The target is Hfq from Bacillota, an RNA-binding protein. Its site is mostly β-strand, with hydrophobic side chains flanked by polar ones, plus adjoining loop and helix residues.

Target sequence: MNKQQNNLQDIFLNSARKNKMPVTIYLSTGFQINGTVKGFDSFTVILDSEGKQMLIYKHAITTVTPEKPILFVDNES

Starting antibody Fv: VH: QVQLQESGPGLVKPSETLSLTCTVSGSSLTTYAVHWVRQPPGKGLEGLGVIWPDGRTNYNSALMSRVTISKDNSKSQVSLKMSSLTAADTAVYYCARSGSHLALEVWGQGTTVTVSS VL: DIQMTQSPSSLSASLGDRVTISCSASQGISGFLNWYQQKPDGTVKLLIYYASNLGSGVPSRFSGSGSGTDYTLTISSLQPEDIATYYCQQVLYAPVTFGGGTKLEIK

The two are predicted to dock like this:
Amino acid sequence: MNKQQNNLQDIFLNSARKNKMPVTIYLSTGFQINGTVKGFDSFTVILDSEGKQMLIYKHAITTVTPEKPILFVDNES
Amino acid sequence: QVQLQESGPGLVKPSETLSLTCTVSGSSLTTYAVHWVRQPPGKGLEGLGVIWPDGRTNYNSALMSRVTISKDNSKSQVSLKMSSLTAADTAVYYCARSGSHLALEVWGQGTTVTVSS
Amino acid sequence: DIQMTQSPSSLSASLGDRVTISCSASQGISGFLNWYQQKPDGTVKLLIYYASNLGSGVPSRFSGSGSGTDYTLTISSLQPEDIATYYCQQVLYAPVTFGGGTKLEIK
């Protein structure tokens, strides 16, 4: 049987992007960036912070904290 | 107007502990991070570490066994302690503030520390 | 740790010249690079943040550019007050690291 391909990271980031949810991104340096997710792929996140687009490598990110909890719908098996 | 001012002893002996204070005016330590940076004579800038608004710290990996940064939000003071001093720790020590631009936006004037017998 | 390599280590130029200073990171830092000016008296000022944005009160003759590993600071028309040492700094990967500096003198 095949494992379902739902990636919690993708669900989280896509929900934040679609809802234009304010997030705080924590870098490995400890710096914090506030903004909204504009896009992402396997390696990067694009954040709009104060009108400035930033491409952030996922491996430099330690934590993404949404302003409100992200809802994970029942389609998780 | 935001101002940062370093204070502490100018001369310390080897093997002792350096203790410096950064006094911050016009800015809240619960909103902005404070960094410590040093510069040995004739050399470049070296970051020592940072204390974030929530109290978390990050240290330069080469120095982390000897460096402690702490703060008192009510006094608007940030402390640097560095143990096991050697002559190589002779430098100008700066504190600097960072905010939303991920940069050291405001710097103190620096204080000279000499480590000598 | 990310090594930041600046070139040249020192530079002499004439008033009014266009001056460029290079900074290279040991791996990509995605524009998370700042530039600082240190005057001869030791005072330090933020010039450029996030590769290309001017700091507060910085004259428009200063500009920054670059991406990935390679970044430049440009002074379009050198002025007497630009005598200083210039440092780049990366802030993407812990620990934050500075370049070795570029000392700028006026001929």

All structures and binding effects here come from computation, and none has been measured. Antibody residues are marked HC (heavy chain) or LC (light chain), unmarked residues are the target's, and numbering is sequential along each chain. The site spans Y26 to N34, E50, K52 to Y57, H59, A60, T62 and T63. Each trial is compared with the parent sequence, the best design up to that point.

Trial 1 is HC L102→R in CDR-H3, where the leucine packs against F31 and I33. The substitution is predicted to be harmful and is dropped. The variant has no reliable pose, perhaps because a long, charged side chain is poorly suited to this hydrophobic patch.

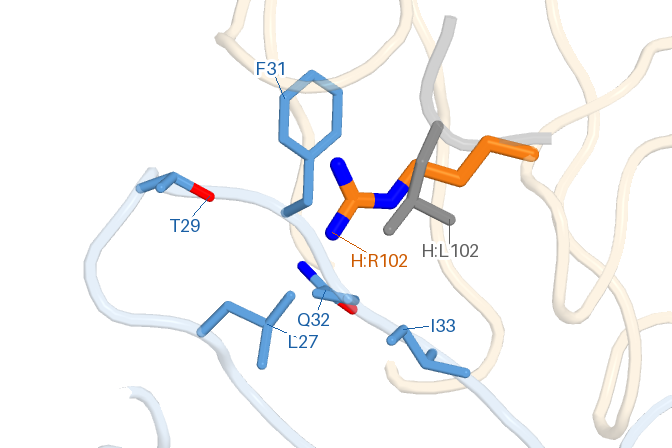
HC L102→R near F31, Q32 and I33, with the old side chain gray, the new one orange and target residues blue. Throughout, dashed lines are the polar contacts of just the one model drawn; the discussion ignores those that don't recur across predictions.

Trial 2 makes LC A94→P in CDR-L3. The alanine lies against T29 and hydrogen-bonds to S28 through its backbone. Proline is predicted to be helpful and enters the parent sequence. It gives up that bond but packs on both S28 and T29, and its ring may stiffen the loop. The pose also shifts, bringing HC Y32 onto Q32 and letting HC R56 bond to T63, while HC W52 and HC L102 leave F31. The benefit may therefore extend beyond the proline's own contacts.

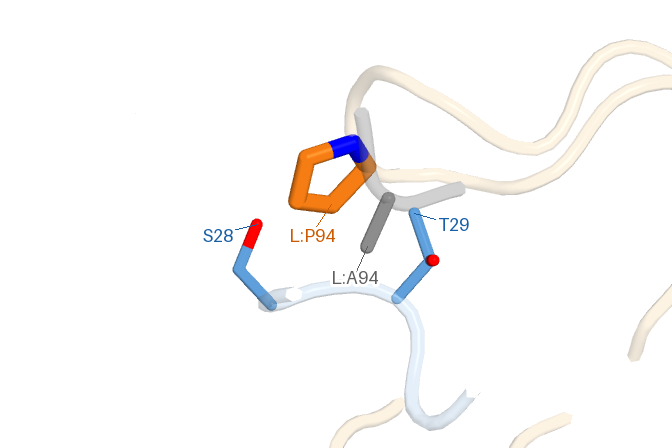
LC A94→P beside S28 and T29.

Trial 3 pairs HC S100→N with LC S30→I. The CDR-H3 serine only grazes Q32, I33 and N34, and the CDR-L1 serine hardly reaches Y57. The pair is predicted to be helpful, and both are kept. The asparagine packs and hydrogen-bonds with N34, while the isoleucine covers L55 and Y57. Each longer side chain seems to match its surroundings, one polar and one hydrophobic, though their contributions cannot be separated.

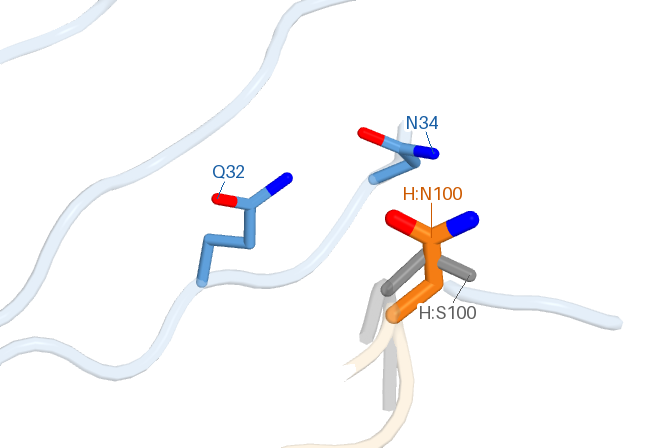
HC S100→N with Q32 and N34.

In trial 4, HC T31→Y replaces a CDR-H1 threonine whose backbone hydrogen-bonds to Q32. This is predicted to be very harmful, so threonine stays. No dependable pose emerges. The ring may be hard to accommodate in this particular parent, but there are no contacts to confirm that.

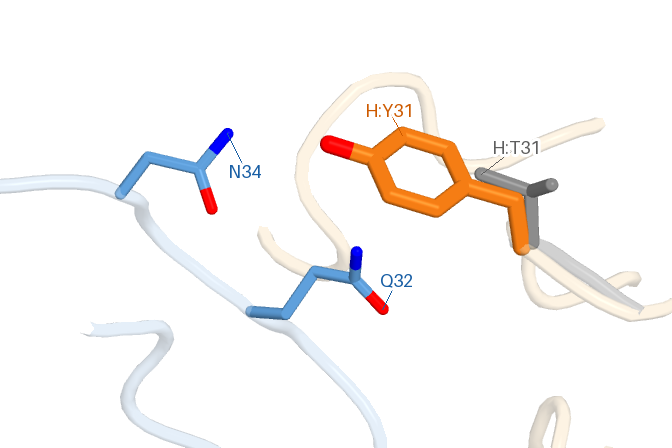
HC T31→Y laid onto the parent's pose, near Q32 and N34.

Trial 5 tests HC W52→L in CDR-H2, where tryptophan rests on S28 and G30. Predicted to be helpful, the leucine is carried forward. It retains only the G30 contact, so added packing does not explain the gain. A smaller side chain may simply sit more comfortably against a glycine, where the target's surface is essentially backbone.

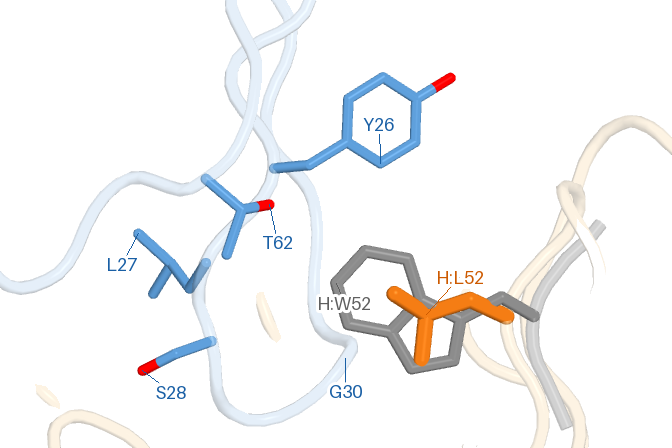
HC W52→L near Y26, S28 and G30.

Trial 6 combines HC T31→Y/S98→P/L102→T. In the parent, HC T31 makes its backbone bond to Q32, and HC S98 skims F31 and Q32. HC L102 packs on L27, I33 and M54 and pairs backbone to backbone with Q32. The set is predicted to be harmless but no improvement, and is not adopted. The tyrosine's backbone bonds to Y26, proline packs on F31, and the new threonine keeps I33 and the Q32 bond while losing L27 and M54. Gains and losses may cancel. The tyrosine's cost evidently depends on its context, which now also includes HC L52.

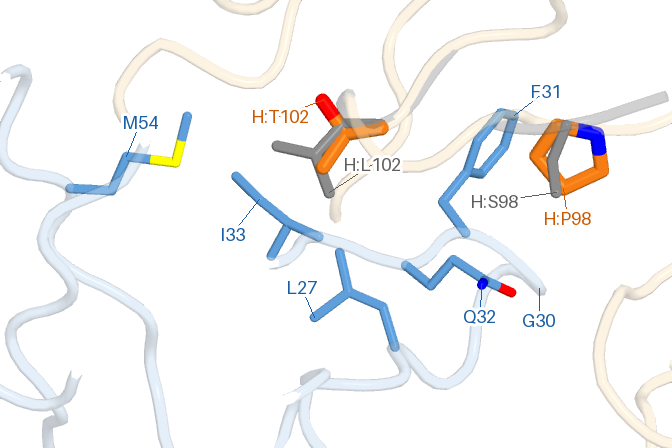
HC L102→T and HC S98→P among L27, F31, Q32, I33 and M54.

Trial 7 is HC A103→G, at a CDR-H3 position that just brushes F31. The predicted effect is neutral, and the parent sequence stands. Glycine is equally marginal to F31, suggesting that the methyl group contributes little. Elsewhere, HC A33 and HC H35 close onto G30, while LC Y93 loses its hydrogen bond to H59.

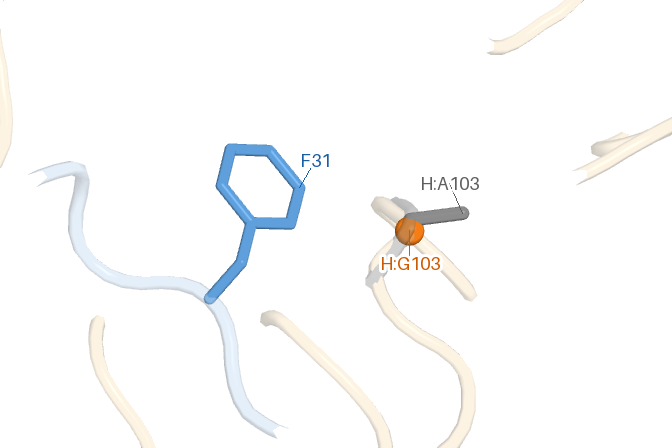
HC A103→G next to F31.

Trial 8 makes LC L92→T, replacing a CDR-L3 leucine that packs on Y57. It is predicted to be harmful, and leucine is retained. Threonine holds no stable contact with the target, and LC I30 also comes away from L55 and Y57. The shorter, more polar side chain probably undermines a hydrophobic cluster shared by the two light-chain loops.

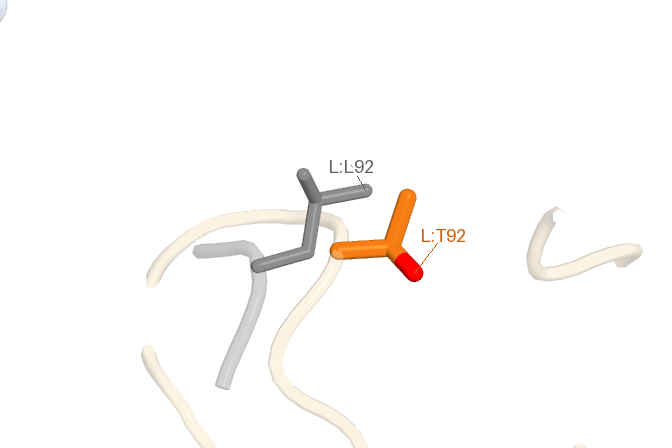
LC L92→T, with the old binder laid onto the new pose.

In trial 9, LC V91→L changes a CDR-L3 valine that packs on F31 and bonds to T29 through its backbone. The substitution is predicted to be harmless, without enough benefit to be kept. Leucine reproduces both interactions, so the position appears to have room for a slightly larger aliphatic group.

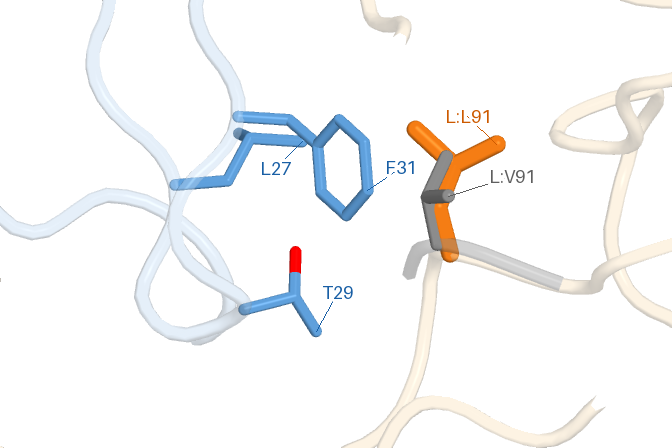
LC V91→L with L27, T29 and F31.

Trial 10 joins HC N100→T with LC V91→I. In the parent, the asparagine hydrogen-bonds to Q32 and packs on N34, while the valine engages T29 and F31. Predicted binding is essentially unchanged, and neither is taken up. Isoleucine preserves the valine's contacts, and threonine stays on N34 without the Q32 bond. That bond appears dispensable, at least in this pairing.

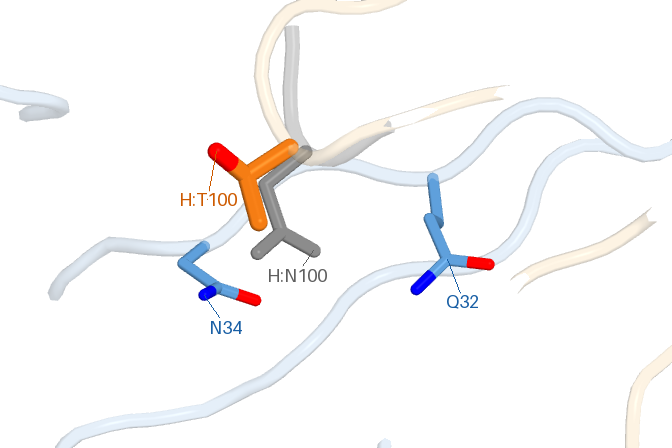
HC N100→T beside Q32 and N34.

Trial 11 is HC A103→P, again replacing the alanine at the fringe of F31. Proline here is predicted to be very harmful and is discarded. It does pack on F31, but HC N100 loses its Q32 bond, HC L102 leaves L27 and HC L52 leaves G30. Since alanine and glycine are both tolerated, proline's restricted backbone is the likelier problem, perhaps forcing CDR-H3 into a less suitable shape.

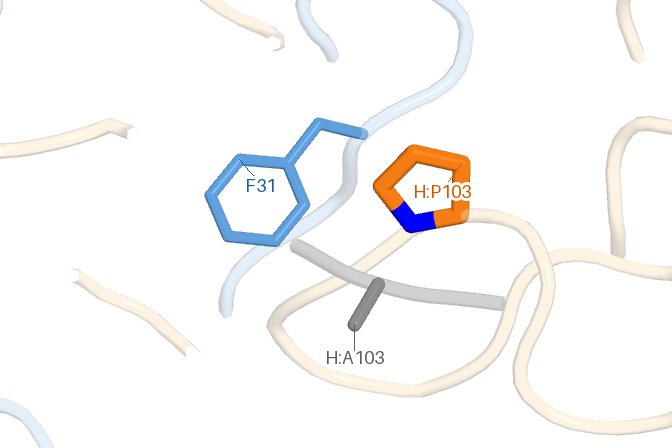
HC A103→P next to F31.

Trial 12 makes HC S98→F/L102→M. The serine is scarcely in contact with F31 and Q32, whereas the leucine covers L27, I33 and M54 and shares a backbone bond with Q32. Together the substitutions are predicted to be very harmful, and the parent sequence is unchanged. No credible pose is found. A phenyl ring may overcrowd the space beside F31, although the methionine could also be responsible.

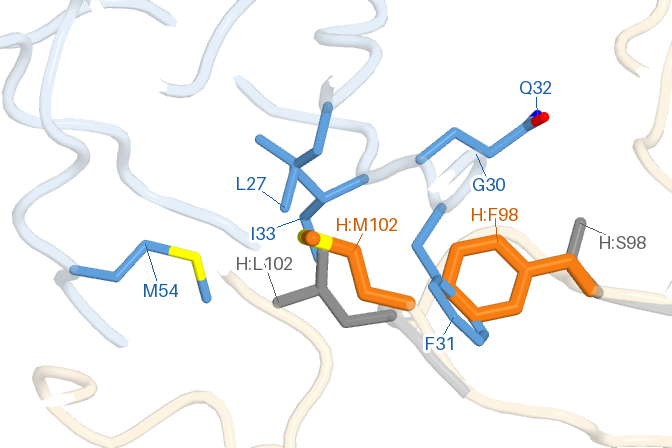
HC L102→M and HC S98→F laid onto the parent's pose, near L27, F31, Q32, I33 and M54.

Trial 13 tests HC T31→Y/L102→T/A103→G. The outgoing threonine bonds to Q32, the leucine holds L27, Q32, I33 and M54, and the alanine grazes F31. This combination is predicted to be neutral and is set aside. Tyrosine only brushes Y26 and Q32, the new threonine packs on I33 alone, and glycine remains peripheral to F31. New contacts elsewhere, including LC F32 on I33 and an LC Y49 hydrogen bond to E50, may offset the losses.

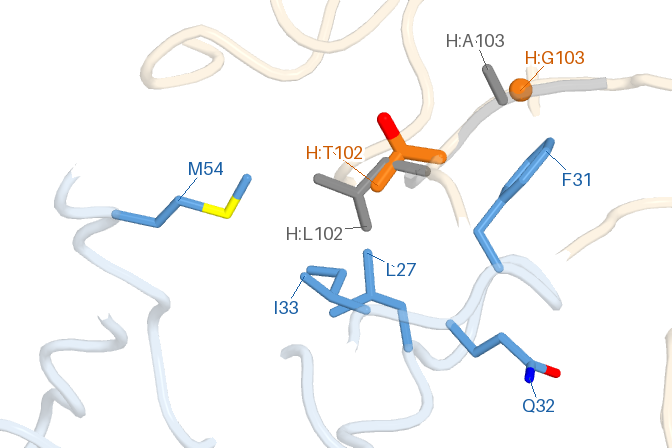
HC L102→T and HC A103→G among L27, F31, Q32, I33 and M54.

Trial 14 pairs HC Y32→S with LC I30→T. The CDR-H1 tyrosine lightly touches Q32, and the isoleucine packs on L55 and Y57. The prediction is that the pair is harmful, so both original residues stay. Serine makes no lasting contact, and threonine keeps Y57 but loses L55. Reduced hydrophobic cover is a plausible cause, though removing the tyrosine may matter too.

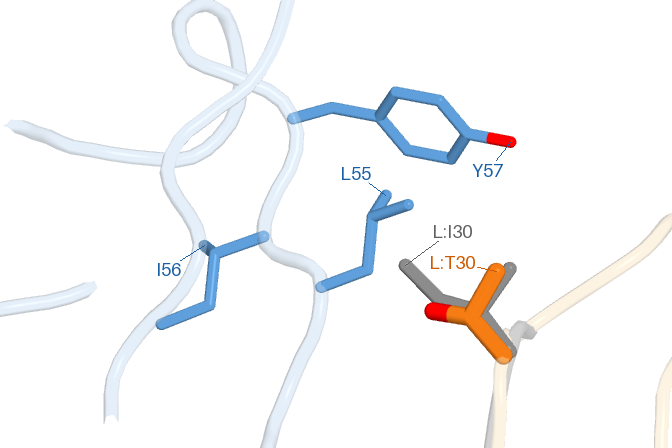
LC I30→T beside L55, I56 and Y57.

Trial 15 combines HC S98→P/L102→T/A103→G. The serine and alanine lie at the edge of F31, while the leucine packs on L27, I33 and M54 and bonds to the Q32 backbone. The set is predicted to be helpful, and all three join the parent sequence. Proline packs on F31, threonine keeps I33, and glycine still hardly meets F31. HC A33 and HC H35 settle onto G30, with the histidine hydrogen-bonding to its backbone. Glycine was neutral alone, as were the other two alongside HC T31→Y, so the gain probably reflects a joint reshaping of CDR-H3.

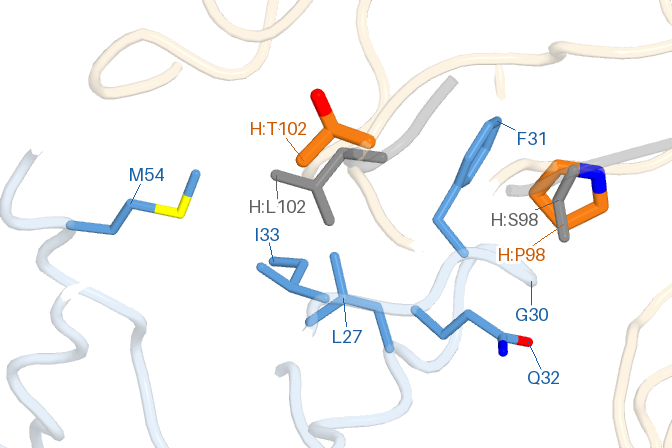
HC L102→T and HC S98→P with L27, G30, F31, Q32, I33 and M54.

The best design carries HC W52→L/S98→P/S100→N/L102→T/A103→G and LC S30→I/A94→P. It has a confidently modelled interface and is predicted to bind far better than the starting antibody.

Its sequence: VH: QVQLQESGPGLVKPSETLSLTCTVSGSSLTTYAVHWVRQPPGKGLEGLGVILPDGRTNYNSALMSRVTISKDNSKSQVSLKMSSLTAADTAVYYCARPGNHTGLEVWGQGTTVTVSS VL: DIQMTQSPSSLSASLGDRVTISCSASQGIIGFLNWYQQKPDGTVKLLIYYASNLGSGVPSRFSGSGSGTDYTLTISSLQPEDIATYYCQQVLYPPVTFGGGTKLEIK

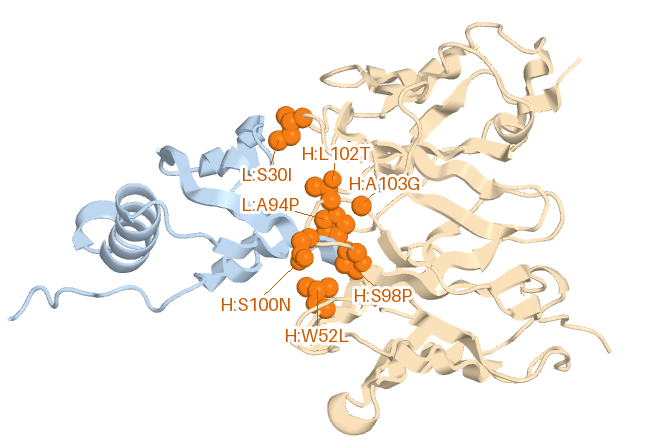
The final complex, with the target pale blue, the binder pale orange and the side chains that differ from the start as orange spheres.

The predictions favor a binder that fits closely around the target's S28 to N34 stretch with side chains of modest size. F31 is enclosed by HC H35, HC P98, HC L104 and LC V91, and leucine or isoleucine can stand in for that valine. Leucine is preferred to tryptophan at HC 52 over G30, and proline to alanine at LC 94 against T29. In CDR-H3, the favored arrangement has a small polar residue at HC 100 facing Q32 and N34, backbone hydrogen bonds along that strand, and an uncharged residue at HC 102 on I33. Proline at HC 98, threonine at HC 102 and glycine at HC 103 are favored as a set. The second hydrophobic patch, L55 and Y57, calls for aliphatic side chains such as LC I30 and LC L92.

The predictions argue against arginine at HC 102, proline at HC 103, the HC F98/M102 pair, threonine at LC 92, and shrinking HC Y32 and LC I30 together. Tyrosine at HC 31 is very harmful in one modelled setting and part of no improvement in the others.